# A nanobody against the strand and helix of a MobA-like domain

A glutamate stood out at this site, an acidic side chain on a short strand, followed directly by a phenylalanine and an isoleucine. Nearby lay a helix carrying lysines and another phenylalanine. The target was a MobA-like NTP transferase domain-containing protein from Bacteroidota, and the binder was a nanobody.

Target sequence: MKNSETAIVILAAGSSSRLGSPKQLLHFKGKTLLQNVIDEALKVTENVIVVVGDENLEILKEIRNAEFIQNKKWETGMGSSVTEGLKFILKTFPHINQCIFSVCDQPFLTFDIFIKLIELKESSHKKIVACQYSETTGVPVLFDKKYFPELLSLYGNEGAKTLLKRFSDDVATVDFQKGSVDIDTADDYEKLEKYQI

Starting nanobody: QVQLVESGGGLVQAGGSLRLSCTASGRTLSTYGSAWFRQAPGKEREFLATVIFSRGRTYYMDSVKGRFTISRDKGKNTVYLQMDSLKPEDTAVYYCTAVDRDDTDVQYWGQGTQVTVSS

Computed backbone of the complex, before any changes:
């Protein structure tokens, strides 16, 4: 059965000005980028929450099978979406003891990455598990409830990545080299579309 | 302003049933779902169950799973907690809650309804 103590928060509140349209709604393999990530997350847990921006009403209409919240503070930075998503989770499902944060612009993200994060947390006894790709660590990232107070304190330009550096002794990493592929520009999307032929 | 109102509490014999209701009063803002908590004398508040409105998904704590059922009547904008096979240990004040859809810092709580289960 699916893991009932894990929540997955999909951060989907960002601007898409470089693309001229919401990247969350771009298609890959017959679904929107957002719905692809939702569907992969739902293979792991029923506790999937999408955080969207205030002015993305078309995105709301396209979300299927997952709960969502609107982050009215999205313009203050990515940290506000992490905080708003976690606040909702803790008020609605207080039994959650770990949370994965993910984005929708990594088209090659599959549910096995989420499973590896959960499994490595248990086997390593580390309380933060991040993905490693290229020369960086990043999303998706799992945090044990030990770090929920730190996540709720994020503001301004601080993101979850600040915690990876601050608490590096408690971080393990999962290899996810295709995680370095993300969609930010029209050129990125054109390259992605070629994989669909 | 939005206030949640619980009703349906009272005195019942062990093994009996009660159905609690939770309704918003005043102008109702959109909420994502509703949850039930309880607090017995001298104990900390205990989460029991939740329902999320868009998909109707429910979750129950093990202490009440199989005995309690949370549900929603969308037409009446009411959430219910059906409590069956009640035990003296279920004696508590029961509260419903909801999280505002427009502001996650805002969580609505009812005033509570007393449930007393006699042996």
């Amino acid at each position: 059965m699916k893991n009932s103590e894990t929540a997955i928060v999909i951060l989907a509140a960002g601007s898409s000005s470089r693309l001229g349209s919401p990247k969350q709604l771009l298609h890959f393999k017959g679904k929107t980028l957002l719905q692809n990530v939702i569907d992969e997350a739902l293979k792991v847990t029923e506790n999937v929450i999408v955080v969207v921006g205030d002015e993305n009403l078309e995105i709301l209409k396209e979300i299927r099978n997952a709960e969502f919240i609107q982050n009215k503070k999205w313009e203050t930075g990515m940290g506000s979406s992490v905080t708003e998503g976690l606040k909702f989770i803790l008020k609605t499902f207080p039994h959650i003891n770990q949370c994965i944060f993910s984005v929708c612009d990594q088209p090659f993200l599959t549910f096995d990455i989420f499973i590896k994060l959960i499994e490595l947390k248990e086997s390593s006894h580390k309380k933060i598990v991040a993905c490693q790709y290229s020369e960086t660590t990043g999303v998706p990232v799992l945090f044990d409830k030990k770090y929920f107070p730190e996540l709720l304190s994020l503001y301004g330009n601080e993101g979850a990545k600040t915690l990876l550096k601050r608490f590096s002794d408690d971080v393990a990493t999962v290899d996810f080299q295709k995680g370095s592929v993300d969609i930010d520009t029209a050129d990125d999307y054109e390259k992605l579309e070629k994989y669909q032929i | 302003q939005v206030q949640l109102v619980e009703s349906g509490g009272g005195l019942v014999q062990a093994g009996g049933s009660l159905r609690l209701s939770c309704t918003a009063s005043g102008r109702t803002l959109s909420t994502y779902g509703s949850a039930w908590f309880r607090q017995a004398p001298g104990k900390e508040r205990e989460f029991l169950a939740t329902v999320i409105f868009s998909r109707g998904r429910t979750y129950y704590m093990d202490s009440v799973k199989g005995r309690f059922t949370i549900s929603r009547d969308k037409g009446k904008n009411t959430v219910y907690l059906q409590m069956d096979s009640l035990k003296p240990e279920d004696t508590a004040v029961y509260y419903c809650t909801a999280v505002d859809r427009d502001d996650t810092d805002v969580q609505y709580w009812g005033q509570g309804t007393q449930v007393t289960v006699s042996s």

All structures and binding effects here were computed, not measured. Residues are numbered sequentially along each chain, without an antibody scheme.

## CDR1, CDR3 and the target strand

The first design was Y32F+G33Q. Binder Y32 had rested on target I69 and F88 and hydrogen-bonded to the Q70 backbone, while G33 had no steady partner. With these swaps, the complex was predicted to form less readily. No reliable pose emerged to explain why, and the starting design was kept.

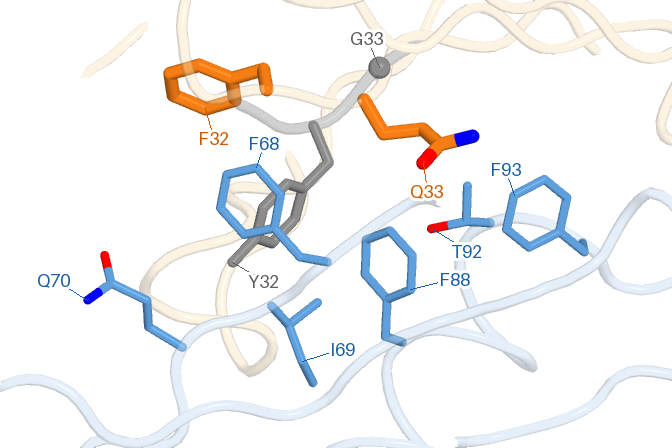
Y32F+G33Q near target I69, Q70 and F88, with old side chains in gray, new ones in orange and target residues in blue. In every panel, a dashed line is a polar contact in that particular model; the text follows the consensus of the predictions, so the two can differ.

Y32F+R101A+D102V changed the same tyrosine along with R101 and D102, which had only grazed target Q70 and K72, respectively. With these in place, predicted binding rose sharply. F32 made no steady contact, but A101 took over the tyrosine's role, lying against target I69 and F88 and pairing backbone to backbone with Q70. V102 also leaned on target Q70, and binder R55 gained a salt bridge to target E67. Smaller, nonpolar side chains may have let CDR3 approach the strand, though no swap was isolated. This became the best design so far.

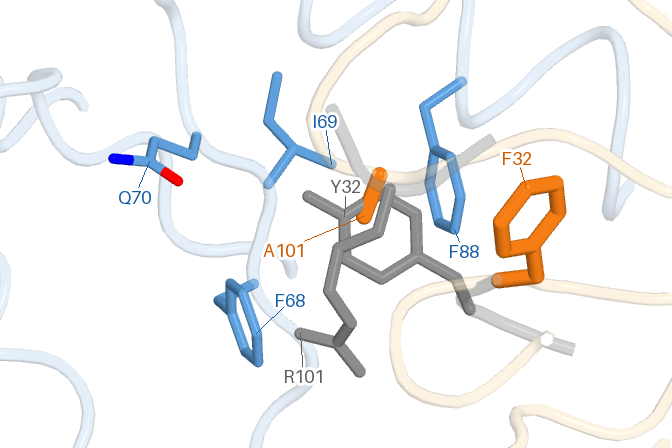
R101A and Y32F beside target I69, Q70 and F88.

## CDR2 and the flanks of the site

In I52R+Q107E, the old isoleucine had touched target E67 and F93, and the glutamine had lain along target K91, bonding to its backbone. The variant probably bound far less strongly, according to the prediction, and was dropped. It could not be placed with confidence, so the contacts offered no explanation.

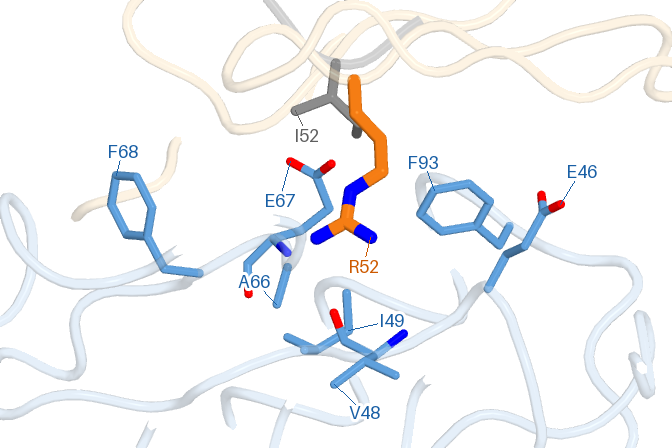
I52R laid onto the earlier design's pose, near target E67, F68 and F93.

Next came R55L+Y59T+V106Y. Besides bridging to target E67, R55 had contacted N65 and A66; Y59 had rested on target F93 and H95, and V106 had brushed target K91. Modelling suggested poorer binding, and the swaps were set aside. L55 still reached target A66 and E67, and the other swapped positions kept their partners. The missing salt bridge was a plausible cost, as was binder R57 losing target E46, N47 and F93.

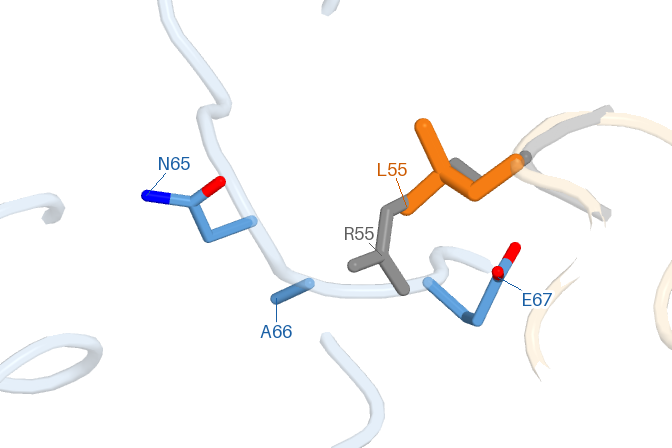
R55L beside target N65, A66 and E67.

R55F+R57S+V102Y replaced the bridging R55, the valine on target Q70, and R57, which had lain against target E46 and F93 and hydrogen-bonded to N47. Afterward the binder showed a large predicted loss in affinity relative to the best design so far. F55 met target N65 and E67, S57 bonded to E67, and Y102 spread over target F68, Q70 and K72. These contacts perhaps could not make up for removing arginines from an acidic patch.

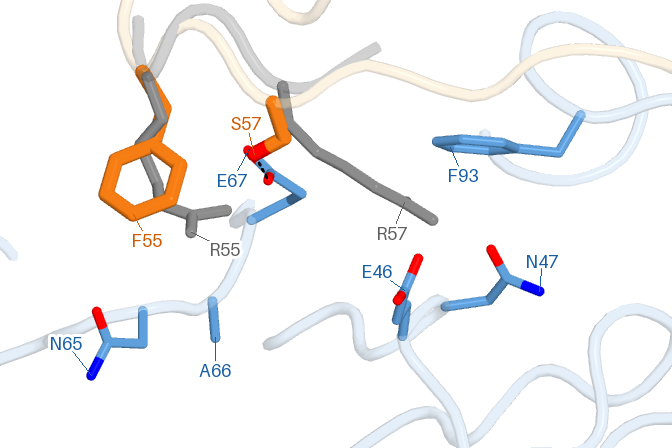
R55F and R57S with target E46, N47, N65 and E67.

## The surface around target F88 and E67

V99I+A101V enlarged V99, which had sat on target F88 and K91, and A101, tucked against target I69 and F88. With this change, the complex was expected to form much less readily. No dependable pose was found, but extra bulk may have kept CDR3 from its backbone bond to target Q70.

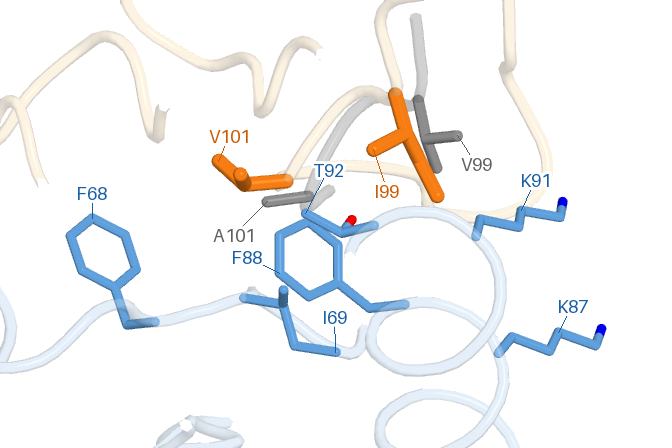
V99I+A101V among target I69, F88 and K91.

In G33Y+S54N+D105S, G33 had skimmed target F88 and T92, and S54 had barely reached target E67. D105, although close to target E84, had formed salt bridges with target K73 and K87 and a backbone hydrogen bond to K91. With the swaps in place, computed binding fell steeply. The pose was uncertain, leaving the lost negative charge and the bulky tyrosine as suspects.

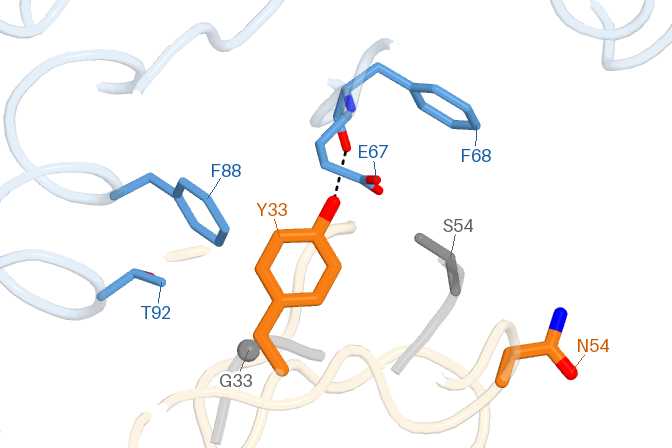
G33Y and S54N near target E67, F88 and T92.

S54N+R57N+A101F altered the serine near target E67, the arginine on target E46, N47 and F93, and the alanine on target I69 and F88. This variant was predicted to bind far less strongly. It had no convincing placement; crowding at binder position 101 would fit both this result and the earlier valine.

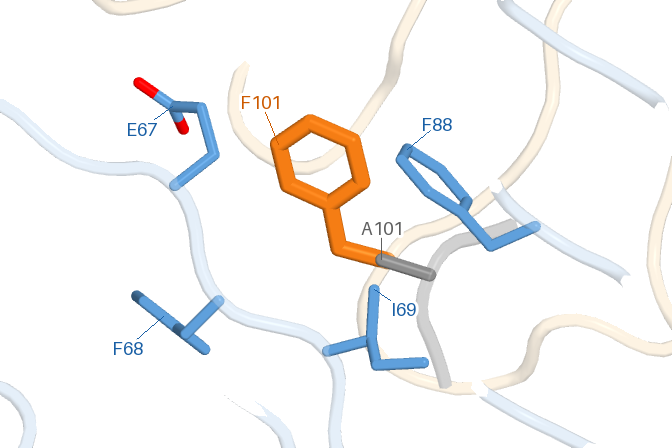
A101F beside target F68, I69 and F88.

S54W+V102P changed that same lightly engaged serine and the valine resting on target Q70. The calculation suggested much poorer binding. No pose was trustworthy, though proline could have distorted CDR3 right beside its backbone pairing, or tryptophan may not have fitted.

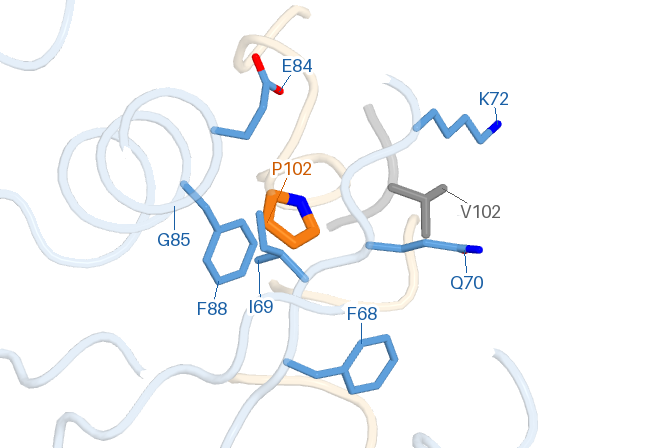
V102P laid onto the earlier design's pose, near target I69, Q70 and K72.

## Target E46, E67 and the end of the helix

S54D+R55I involved the serine grazing target E67 and the arginine salt-bridged to it. After these swaps, modelled affinity dropped far below that of the best design so far. D54 found no lasting partner, I55 hardly reached target E67, and binder R57 shifted to the target N65 backbone. Removing a positive charge and adding a negative one beside a glutamate was probably unfavorable.

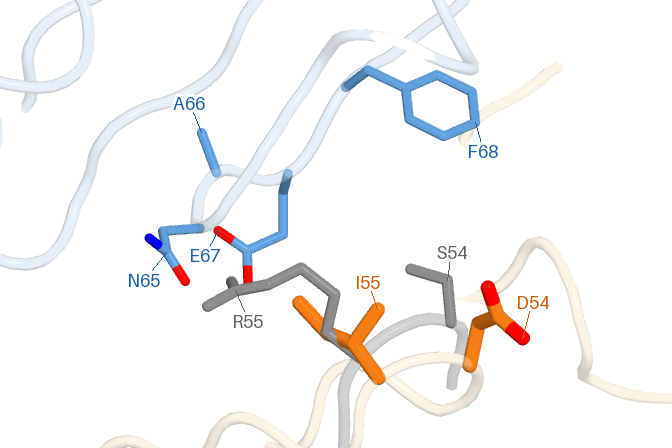
S54D+R55I near target N65, A66 and E67.

G33A+R57T+Q107L replaced the glycine near target F88 and T92, the arginine on target E46, N47 and F93, and the glutamine bonded to target K91. So altered, the binder was predicted to form its complex far less readily. A33 settled on target F88 and T92, T57 bonded to target E67, and L107 touched target K91 without the hydrogen bond. Binder I52 also lost target F93. The losses may have outweighed anything the alanine added.

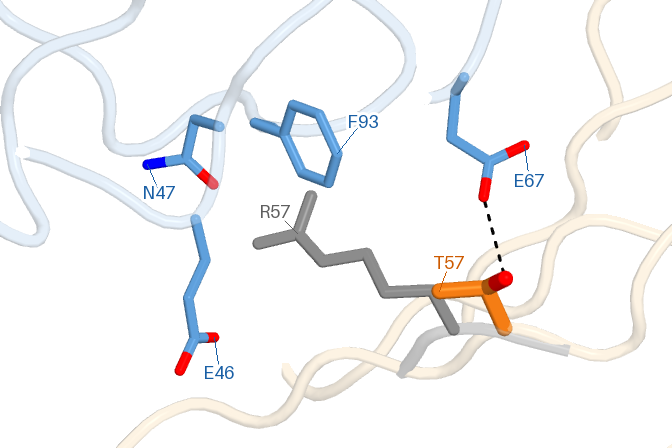
R57T with target E46, N47, E67 and F93.

G33D+Y59D+V106L changed the same glycine, the tyrosine on target F93 and H95, and the valine brushing target K91. With these in place, predicted binding fell a long way. The geometry was unresolved, but the aspartates may have suited neither the aromatic surface nor nearby target E46.

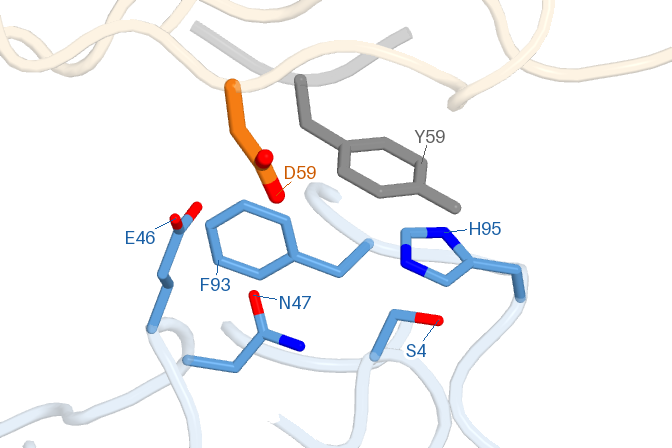
Y59D near target E46, F93 and H95.

G33Q+I52R was made, like the preceding designs, on Y32F+R101A+D102V, where G33 had scarcely met target F88 and T92 and I52 had contacted target E67 and F93. The variant probably bound more strongly, by the prediction, and became the best design so far. Q33 lay against target F88 and T92, while R52 formed a salt bridge with target E67 and a hydrogen bond to the F68 backbone. Binder R55 gave up its own bridge and bonded to the backbone of target L60 and I63.

Glutamine plausibly filled a gap while arginine matched the strand's charge. Each swap had appeared earlier in a lower-ranked design, so their value apparently depended on the surrounding sequence, and neither could be credited alone.

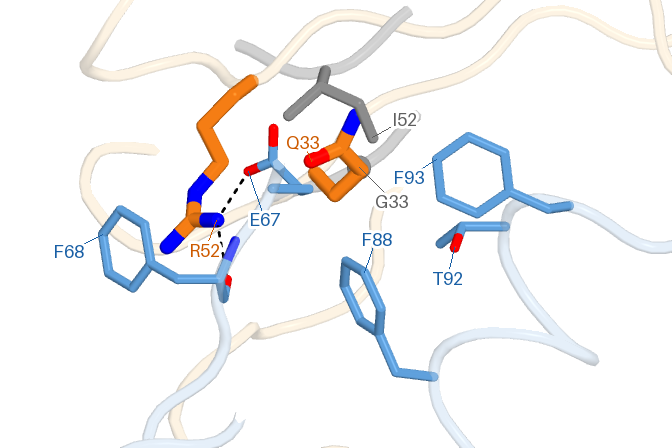
G33Q+I52R with target E67, F68, F88 and T92.

## The target loops bearing N47 and H95

R52I+Y59S removed the new arginine from target E67 and F68 and shortened Y59, which by then lay against target E46, N47, F93 and H95 and hydrogen-bonded to the histidine. Modelling suggested far poorer binding. No firm pose resulted, but giving up both the salt bridge and the broad ring was a likely cause.

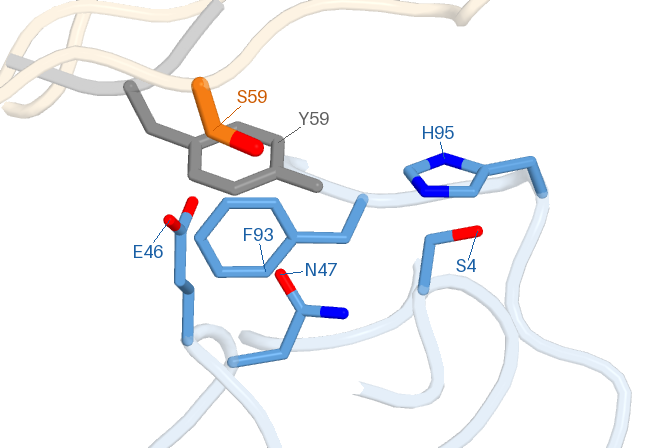
Y59S beside target E46, N47, F93 and H95.

Y59F+A101G+D105N trimmed the hydroxyl from that tyrosine, the methyl from the alanine on target I69, and the charge from the aspartate paired with target K87. Afterward the binder showed a large computed loss in affinity against the best design so far. F59 lost target N47 and the hydrogen bond to H95. G101 kept its backbone bond but left target I69, and N105 only grazed target K87 and K91. Several small deletions probably added up.

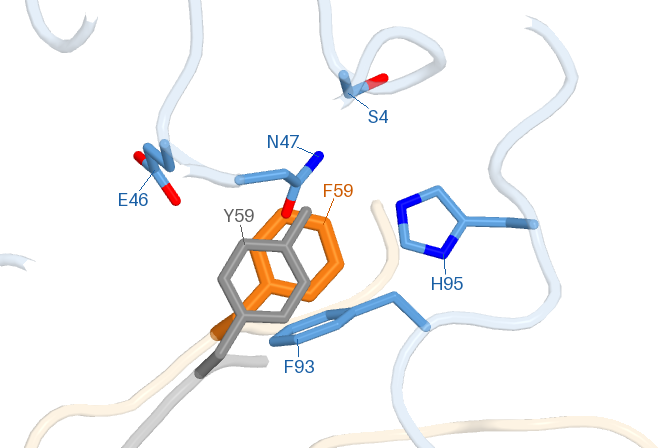
Y59F among target E46, N47, F93 and H95.

In R57K+Y59I+V102T, the old arginine had bridged to target E67 and bonded to the backbone of E46 and N65; the tyrosine had spanned both target loops, and the valine had touched target Q70. With these swaps, the complex was expected to form less readily. K57 lay along target N65, A66 and E67 without those polar bonds, I59 kept only target E46 and F93, and T102 stayed on target Q70. Lysine and isoleucine seemingly lacked the hydrogen-bonding reach of the residues they replaced.

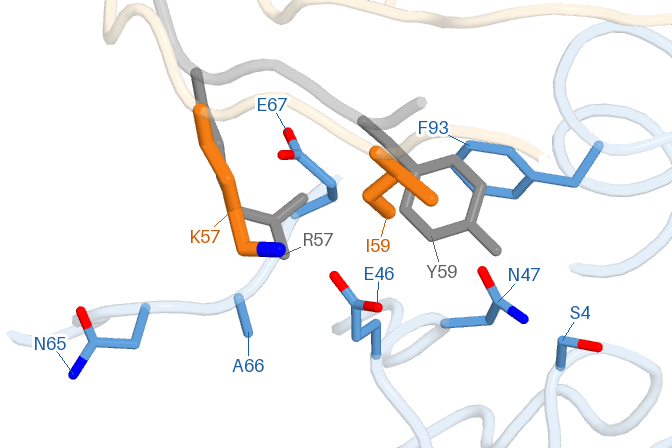
R57K and Y59I near target E46, N65, E67 and F93.

## The whole interface

The best design overall was Y32F+G33Q+I52R+R101A+D102V, predicted to bind far better than the start, with a confidently modelled interface.

Final nanobody: QVQLVESGGGLVQAGGSLRLSCTASGRTLSTFQSAWFRQAPGKEREFLATVRFSRGRTYYMDSVKGRFTISRDKGKNTVYLQMDSLKPEDTAVYYCTAVDAVDTDVQYWGQGTQVTVSS

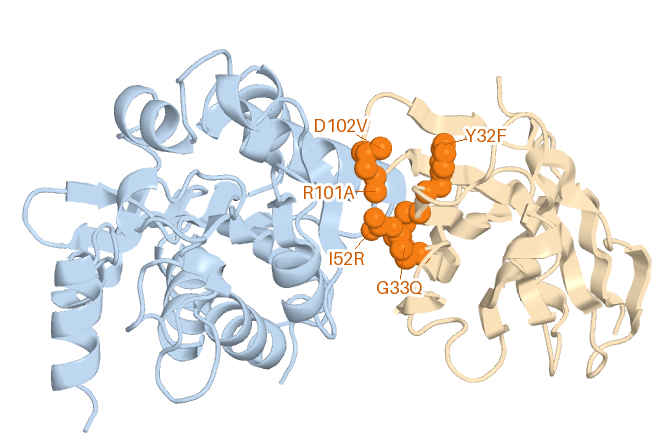
The final complex, with the target pale blue, the binder pale orange and side chains that differ from the start as orange spheres.

The predictions favored arginines at binder positions 52, 55 and 57, meeting target E67 and nearby backbone, and tyrosine at 59 against target F93 and H95. In CDR3 they favored alanine at 101, touching target I69 while its backbone paired with Q70, alongside valines at 99 and 102. Binder Q33, T104, D105 and Q107 covered the target helix, the aspartate pairing with K87, and framework F37 and F47 rested on target P94.

Because swaps always came in groups, the cautions applied to combinations. The predictions disfavored designs that stripped arginines from CDR2, put acids at binder positions 33, 54, 59 or 107, replaced Y59, neutralized D105, or made A101 either larger or smaller.